Student: The target is a bacterial universal stress protein: MAERAPDAAGRTWRRLLVAVNDTETAMRAVRYVGEIAGCTAGMEVTLLHVYPEPPPDYYTAGRSLDDYRGLKEAEARRLFQRVTDLLGAHGIPRGQVRALARMSDGRTISDAILQELAAGGYGTVVLGKRGVSKAEEFLFGSVSTTVVRRASGCTVWVVG

The starting minibinder is: GRLEEYFSRGPVVSDEEFEEMARLSEATARGDPEARRRYVELLAEVARRLGRSPELARAWLKWMLRVGFDFPPGSDQAEIDELADEAMEVVR

Modelled complex:
Amino acid sequence: MAERAPDAAGRTWRRLLVAVNDTETAMRAVRYVGEIAGCTAGMEVTLLHVYPEPPPDYYTAGRSLDDYRGLKEAEARRLFQRVTDLLGAHGIPRGQVRALARMSDGRTISDAILQELAAGGYGTVVLGKRGVSKAEEFLFGSVSTTVVRRASGCTVWVVG
Amino acid sequence: GRLEEYFSRGPVVSDEEFEEMARLSEATARGDPEARRRYVELLAEVARRLGRSPELARAWLKWMLRVGFDFPPGSDQAEIDELADEAMEVVR
């Protein structure tokens, strides 16, 4: 018998992958996670920030990938600090939050998120929804549409 | 330094242009030929703004279409190549 208990599914539901960038839409999604997850003991939050590889013209003056990666990861660390502080204010302690910065490595942002979903055993992925607002929400909204269509084996939580 | 010089340029694509590209890309995916024409023209405007060789501008457009917009969902490399090539023809 392959009775993988409902308890295994229960553990998975507590594992949230929250895709973040430095936009108001992402911050609304984070605040919503804080409101809901802060009410439930044992929630584990993984923050994921995906950034693209450098544009092709980046290398023209001898610039290095290592320097680019360093800059983008420093930016991600600042973002993660802000988000972790916000989640803490909603009752999610720092010890329950971890953060991953990933370069998309020639893939779309959506593919990188789906790749982490497949690898990390998450029961829920949280993304901001593209609204009727400004272009800064476009990339996040397009990503959420793709993740909703292609994700399997987890709940997709799209915050408007 | 050199890293700072690269990023001291403002954004290549404005917020308004990103929104327009989103609308045009979705309409293009639905088969709207006028939207596709306008999309190609907007891509050509971006390519001119880069001020790079035609080969580098083309590569930059392909990069942007793949990573900047995550769009269209399900697009293959041939569709991206075609859009970039058409935009570069308009630039000429």

Tutor: All structures and binding outcomes here are computed rather than measured.

Student: The first candidate changes binder Glu19, salt-bridged to target Arg130, to Phe. Is that a gain or a loss?

Tutor: Seemingly a wash in the predictions, so the starting design remains the template. Phe19 rests against target Phe138, perhaps trading the charge pair for equally useful aromatic packing.

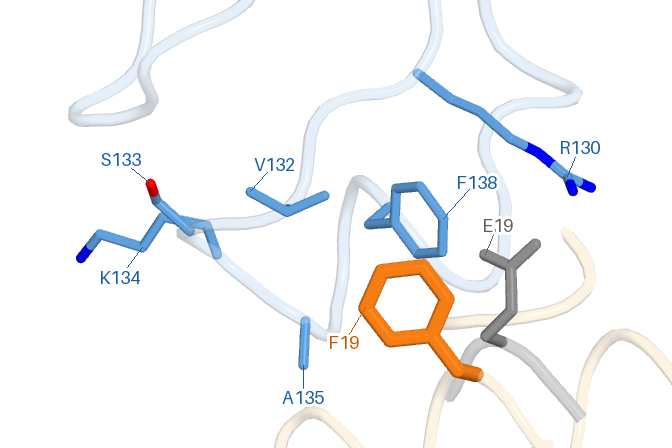
Glu19 to Phe near target Arg130 and Phe138, with the old side chain gray, the new one orange and target residues blue. The close-ups each come from a single predicted structure, whose polar contacts are dashed; the text follows the consensus of the predictions, so the two can differ.

Student: Binder Tyr6, in the first helix, lies against target Pro55, Asp57, Tyr58 and Arg63, and hydrogen-bonds to Asp57. Would Tyr6 to Gln raise or lower binding?

Tutor: Lower it, the predictions say. Gln6 finds no lasting contact and the binder shifts, probably because a flexible amide cannot replace the ring's broad surface.

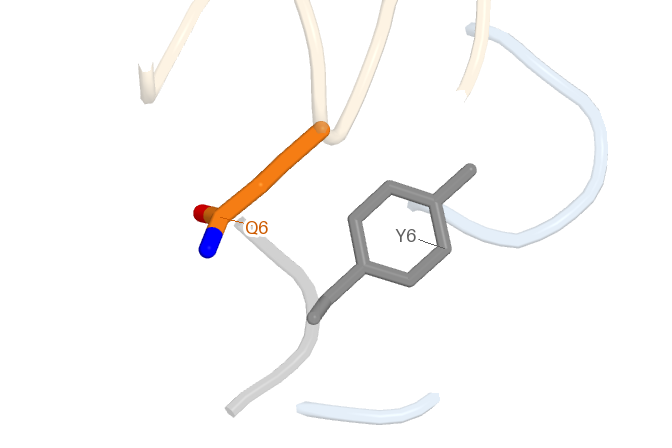
Tyr6 to Gln, with the old binder overlaid on the new pose.

Student: Binder Tyr39, in the third helix, has no steady hold on the target. Would Tyr39 to Phe be an upgrade?

Tutor: Yes, a predicted upgrade, and the new template. Phe39 makes no steady contact either, but binder Trp60 gains a hydrogen bond to target Asp57 and binder Phe18 meets target Phe140, while the Glu19 salt bridge goes. Removing the hydroxyl may alter the binder's internal packing.

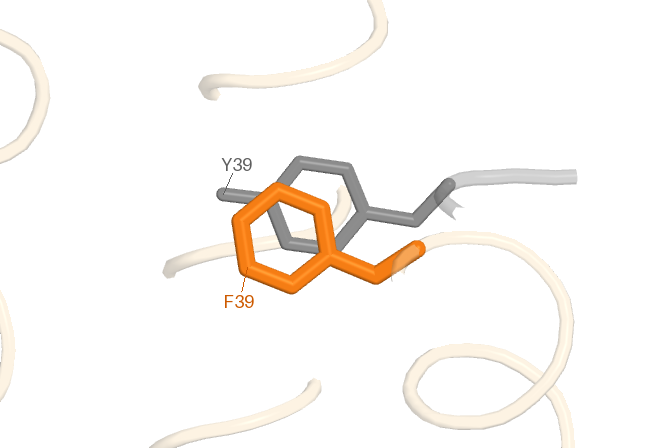
Tyr39 to Phe, with no target residue close enough to draw.

Student: In the binder's loops, Pro11 touches target Glu136, and Asp70 hydrogen-bonds to target Thr108, Ser110 and Thr146. With Pro11 to Tyr and Asp70 to Met, is the complex more or less stable?

Tutor: Much less stable, as modelled. The binder moves, with Tyr11 bonding to target Asp57 and Met70 lying against target Ser142 and Thr145. Losing the aspartate's hydrogen bonds is a plausible cause, though either replacement could contribute.

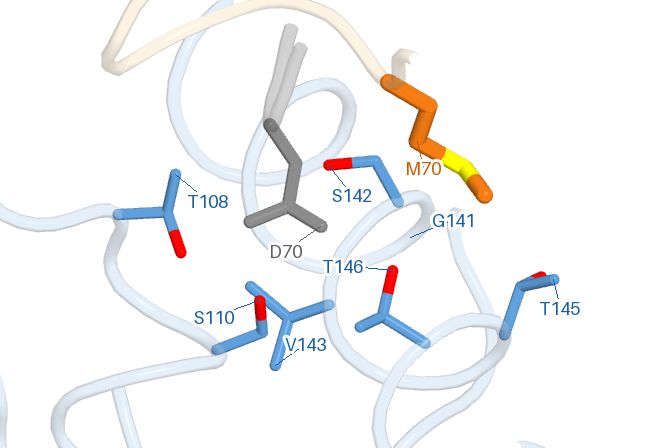
Asp70 to Met near target Thr108, Ser110, Ser142 and Thr145.

Student: Suppose Pro11 to Ala comes with Gly74 to Phe, where the binder's loop grazes target Asp111 and Arg150. Is this a poorer binder?

Tutor: Yes, it is predicted to be poorer. Neither new residue holds the target, and binder Asp70 loses its bond to target Thr146. Proline and glycine both shape loops, so either replacement might disturb the backbone.

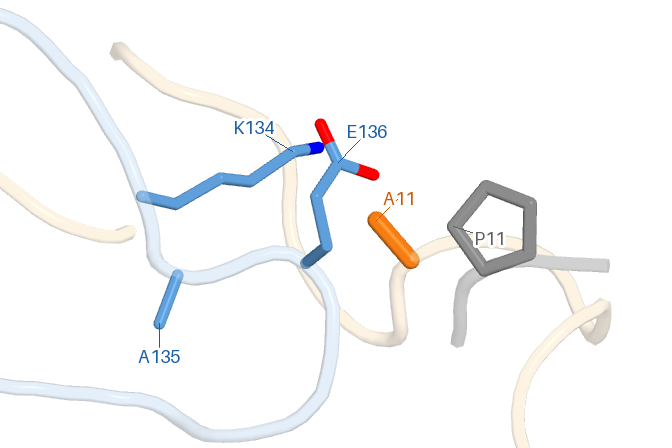
Pro11 to Ala near target Lys134, Ala135 and Glu136.

Student: Binder Phe18 sits against target Phe140, and binder Phe71 brushes target Thr108. Are Phe18 to Met and Phe71 to Arg together a gain or a loss?

Tutor: Neither, by prediction, so the template stays. Met18 packs against target Leu139, plausibly preserving a hydrophobic contact, while Arg71 remains at the fringe.

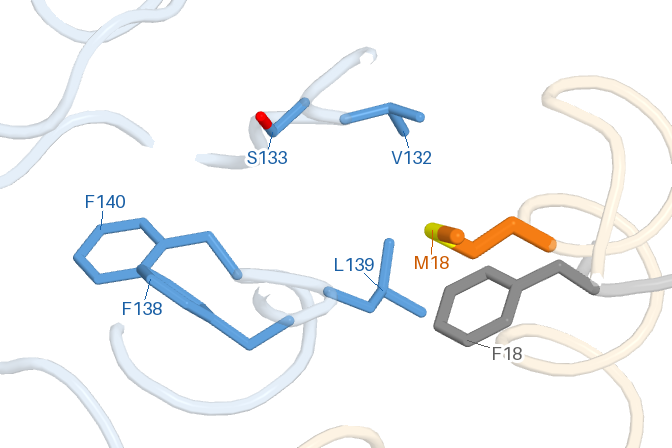
Phe18 to Met near target Leu139 and Phe140.

Student: Binder Arg9 forms a salt bridge with target Asp57, and Leu56, in the binder's fourth helix, covers target Pro56 and Asp57. Would Arg9 to Glu with Leu56 to Gln raise or lower binding?

Tutor: Lower it, according to the model. Both positions let go and the binder shifts. Glu9 may be repelled by Asp57, and polar Gln56 may suit the proline poorly, but their effects cannot be separated.

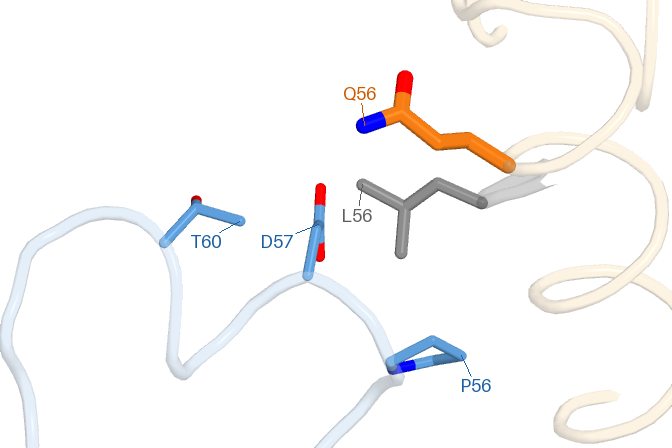
Leu56 to Gln near target Pro56, Asp57 and Thr60.

Student: Arg52, in a binder loop, both packs against target Asp57 and forms a salt bridge with it. Would Arg52 to Leu be an upgrade?

Tutor: Yes, a computed upgrade, and it joins the template. Leu52 keeps the packing without the charge pair. Exposed salt bridges often add little, and a less flexible side chain may settle more easily, though the contacts alone don't explain the gain.

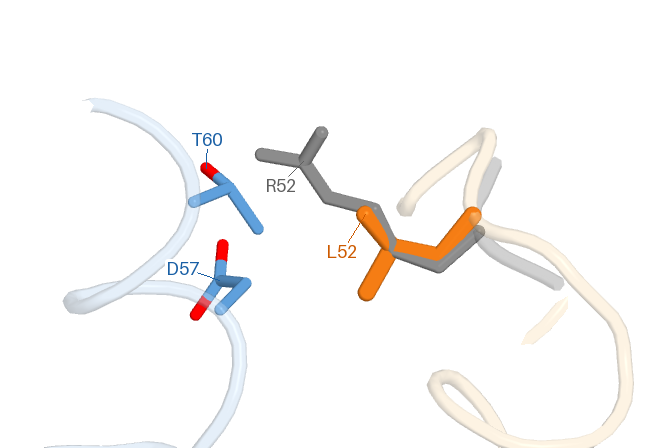
Arg52 to Leu near target Asp57 and Thr60.

Student: Binder Arg66 pairs with target Glu53 and lies along target Gly106 and Arg107. How stable is the complex with Arg66 to Val plus Leu56 to Asp, at the Pro56 and Asp57 contact?

Tutor: Far less stable, the predictions say. Val66 only grazes target Thr108, and Asp56 only target Thr60. Valine lacks arginine's reach and charge, while Asp56 puts an acid near the target's Asp57. Both could matter.

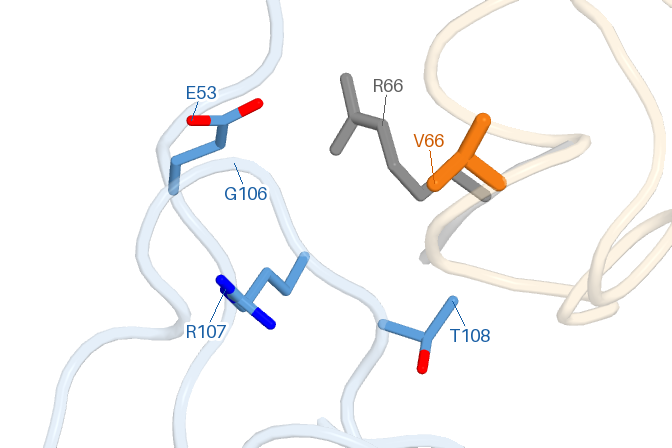
Arg66 to Val near target Glu53, Gly106, Arg107 and Thr108.

Student: Take Tyr6 to Val, removing the ring beside target Asp57 and Tyr58, with Phe69 to His, where the binder skims target Leu139 and Ser142. Is this a poorer binder?

Tutor: Yes, far poorer in the model. The pose changes, leaving Val6 against target Tyr68 and Leu71, and His69 just reaching target Thr108. Hydrophobicity alone may not suffice at position 6, though His69 could share the blame.

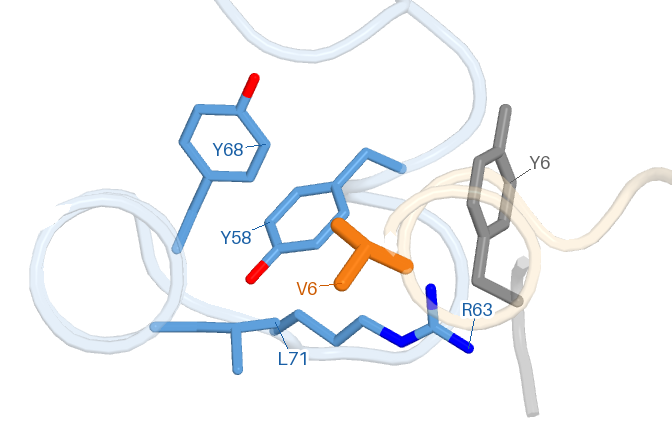
Tyr6 to Val near target Tyr58, Arg63, Tyr68 and Leu71, with the old binder overlaid on the new pose.

Student: Binder Leu3 touches target Tyr58, Asp67 and Leu71, while Glu89, in the binder's last helix, has no steady partner there. Are Leu3 to Ile and Glu89 to Ala a gain or a loss?

Tutor: A predicted gain, and both enter the template. Ile3 nestles against target Tyr58, Tyr68 and Leu71, and binder Glu26 gains a hydrogen bond to target Ser142. Isoleucine may fit that hydrophobic patch better, but Ala89, still without contacts, could help indirectly.

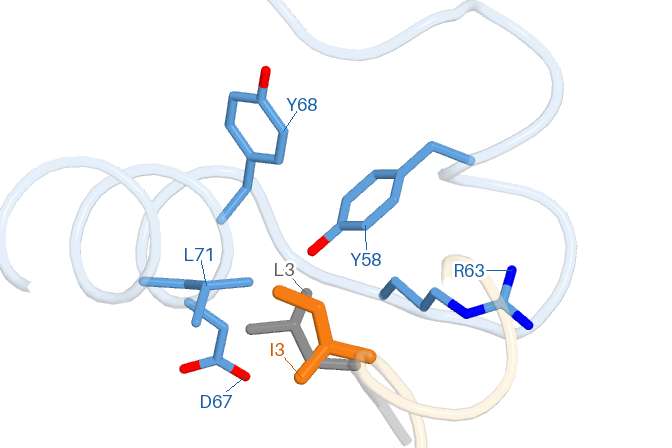
Leu3 to Ile near target Tyr58, Asp67, Tyr68 and Leu71.

Student: Binder Asp70 now hydrogen-bonds to target Thr108 and Ser110, and to the backbone of Ile109 and Ser110. Would Asp70 to Ser raise or lower binding?

Tutor: The expected effect is to lower it. Ser70 makes only glancing contacts. The carboxylate probably caps the start of the target helix there, accepting hydrogen bonds that neither serine nor methionine reproduces.

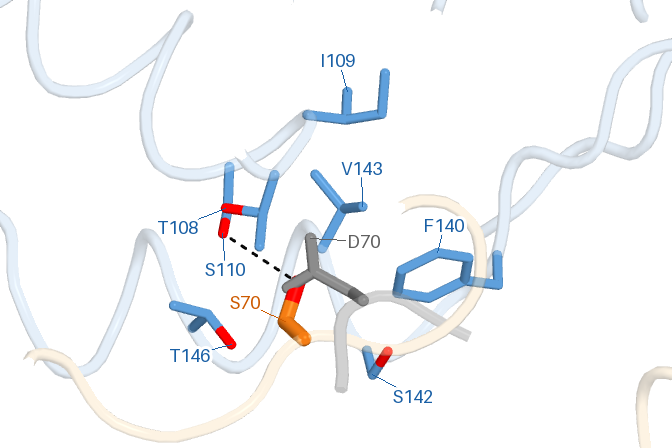
Asp70 to Ser near target Thr108, Ile109 and Ser110.

Student: Binder Tyr6 still packs and hydrogen-bonds at target Asp57. Would Tyr6 to Lys be an upgrade?

Tutor: No, a predicted downgrade. Lys6 merely brushes target Arg63 and Leu71, without pairing with Asp57. The site seems to favor a ring over a positive charge.

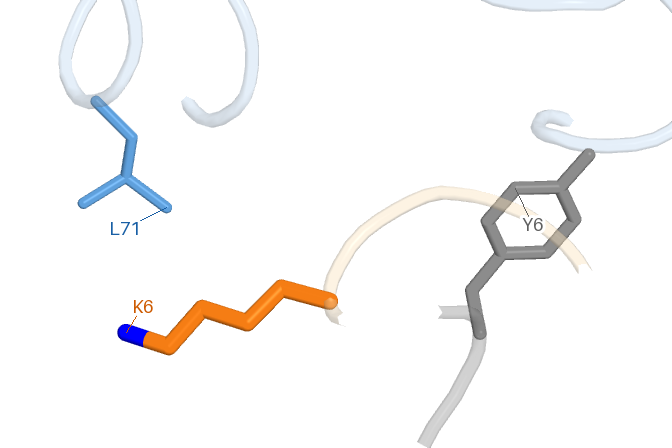
Tyr6 to Lys near target Leu71, with the old binder overlaid on the new pose.

Student: And Tyr6 to Arg at that same site, with Glu19 to Arg, where the binder now only skirts the target loop around Arg130? More or less stable?

Tutor: Less stable, as computed. Arg6 forms a salt bridge with target Glu75, but the tyrosine's contacts vanish, and Arg19 hardly reaches target Phe138. The earlier results point toward position 6, without isolating it here.

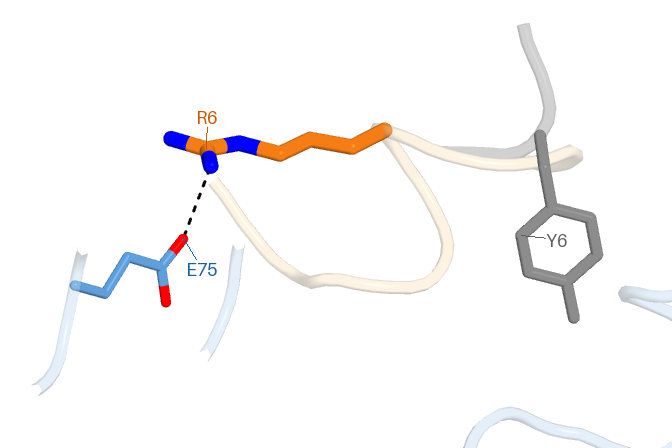
Tyr6 to Arg near target Glu75, with the old binder overlaid on the new pose.

Student: Pro73, in a binder loop, lightly touches target Thr146 and Arg149. Would Pro73 to Ala make a poorer binder?

Tutor: No, it is predicted to be about as good, and the template stands. Ala73 keeps the same faint contacts, suggesting the proline ring is dispensable.

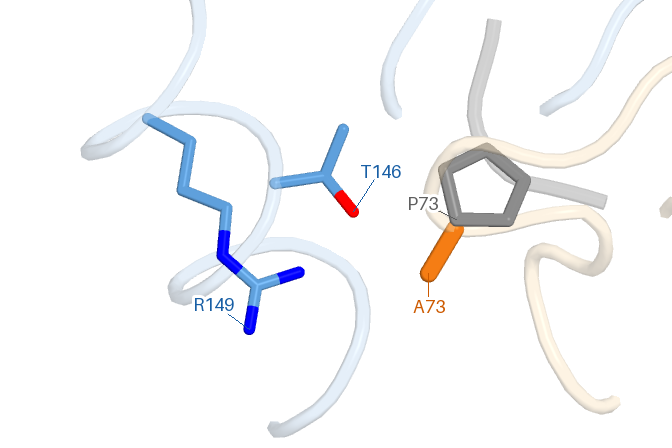
Pro73 to Ala near target Thr146 and Arg149.

Student: Arg23, in the binder's second helix, has no lasting target contact. Is Arg23 to Asn a gain or a loss?

Tutor: A wash in the model, so it is not kept. Asn23 hydrogen-bonds to target Arg130, but binder Arg66 loses its bond to target Gly106, and these may offset each other.

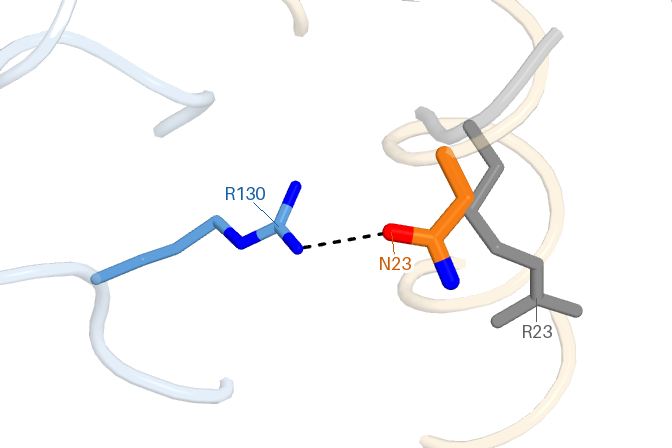
Arg23 to Asn near target Arg130.

Student: Binder Glu19 still only skirts the target's Arg130 loop. Would Glu19 to Lys raise or lower binding?

Tutor: Neither, the predictions suggest, and the template is unchanged. Lys19 just grazes target Glu137. With Phe also tolerated, this position seems to contribute little.

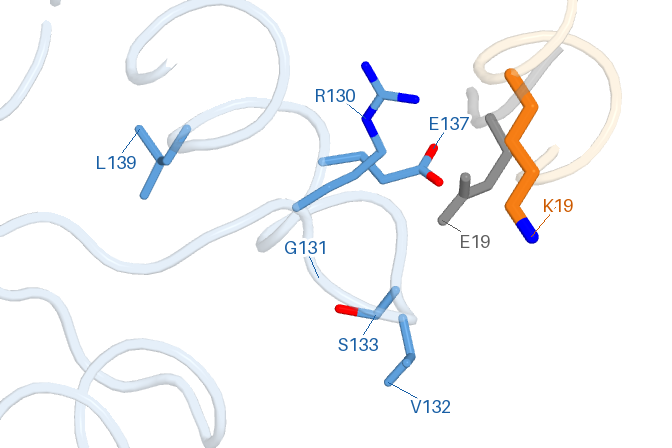
Glu19 to Lys near target Arg130, Glu137 and Leu139.

Student: Which design comes out best overall?

Tutor: The one carrying Leu3 to Ile, Tyr39 to Phe, Arg52 to Leu and Glu89 to Ala. It is predicted to bind far better than the starting design, with a confidently modelled interface: GRIEEYFSRGPVVSDEEFEEMARLSEATARGDPEARRRFVELLAEVARRLGLSPELARAWLKWMLRVGFDFPPGSDQAEIDELADEAMAVVR

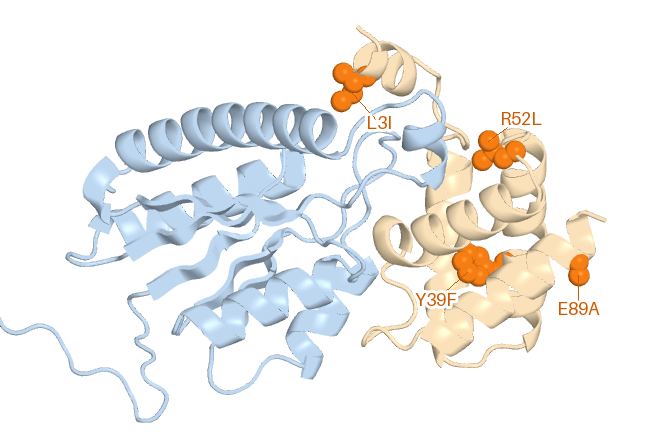
The final complex, with the target pale blue, the binder pale orange and side chains that differ from the start as orange spheres.

Student: So what does this target want from a binder?

Tutor: The predictions favor hydrophobic and aromatic cover over the target's stretch from Pro52 to Tyr58. Binder Tyr6 has the clearest support, offering a ring and a hydrogen bond to target Asp57. Leu52 and Leu56 pack nearby, as do Trp60 and Trp63, which no candidate tests. Binder Ile3 and Phe7 cover target Tyr68 and Leu71.

They also favor a carboxylate at binder position 70, facing target Thr108 through Ser110, and probably a long, positive side chain at 66 for target Glu53. Binder positions 19, 23 and 73 look tolerant, while Phe39 suggests that residues outside the interface can matter.

They argue against giving up Tyr6 or Asp70 and, less certainly, against polar residues at 56 or replacing Pro11 and Gly74 together. Adding a salt bridge or hydrogen bond does not by itself improve predicted binding.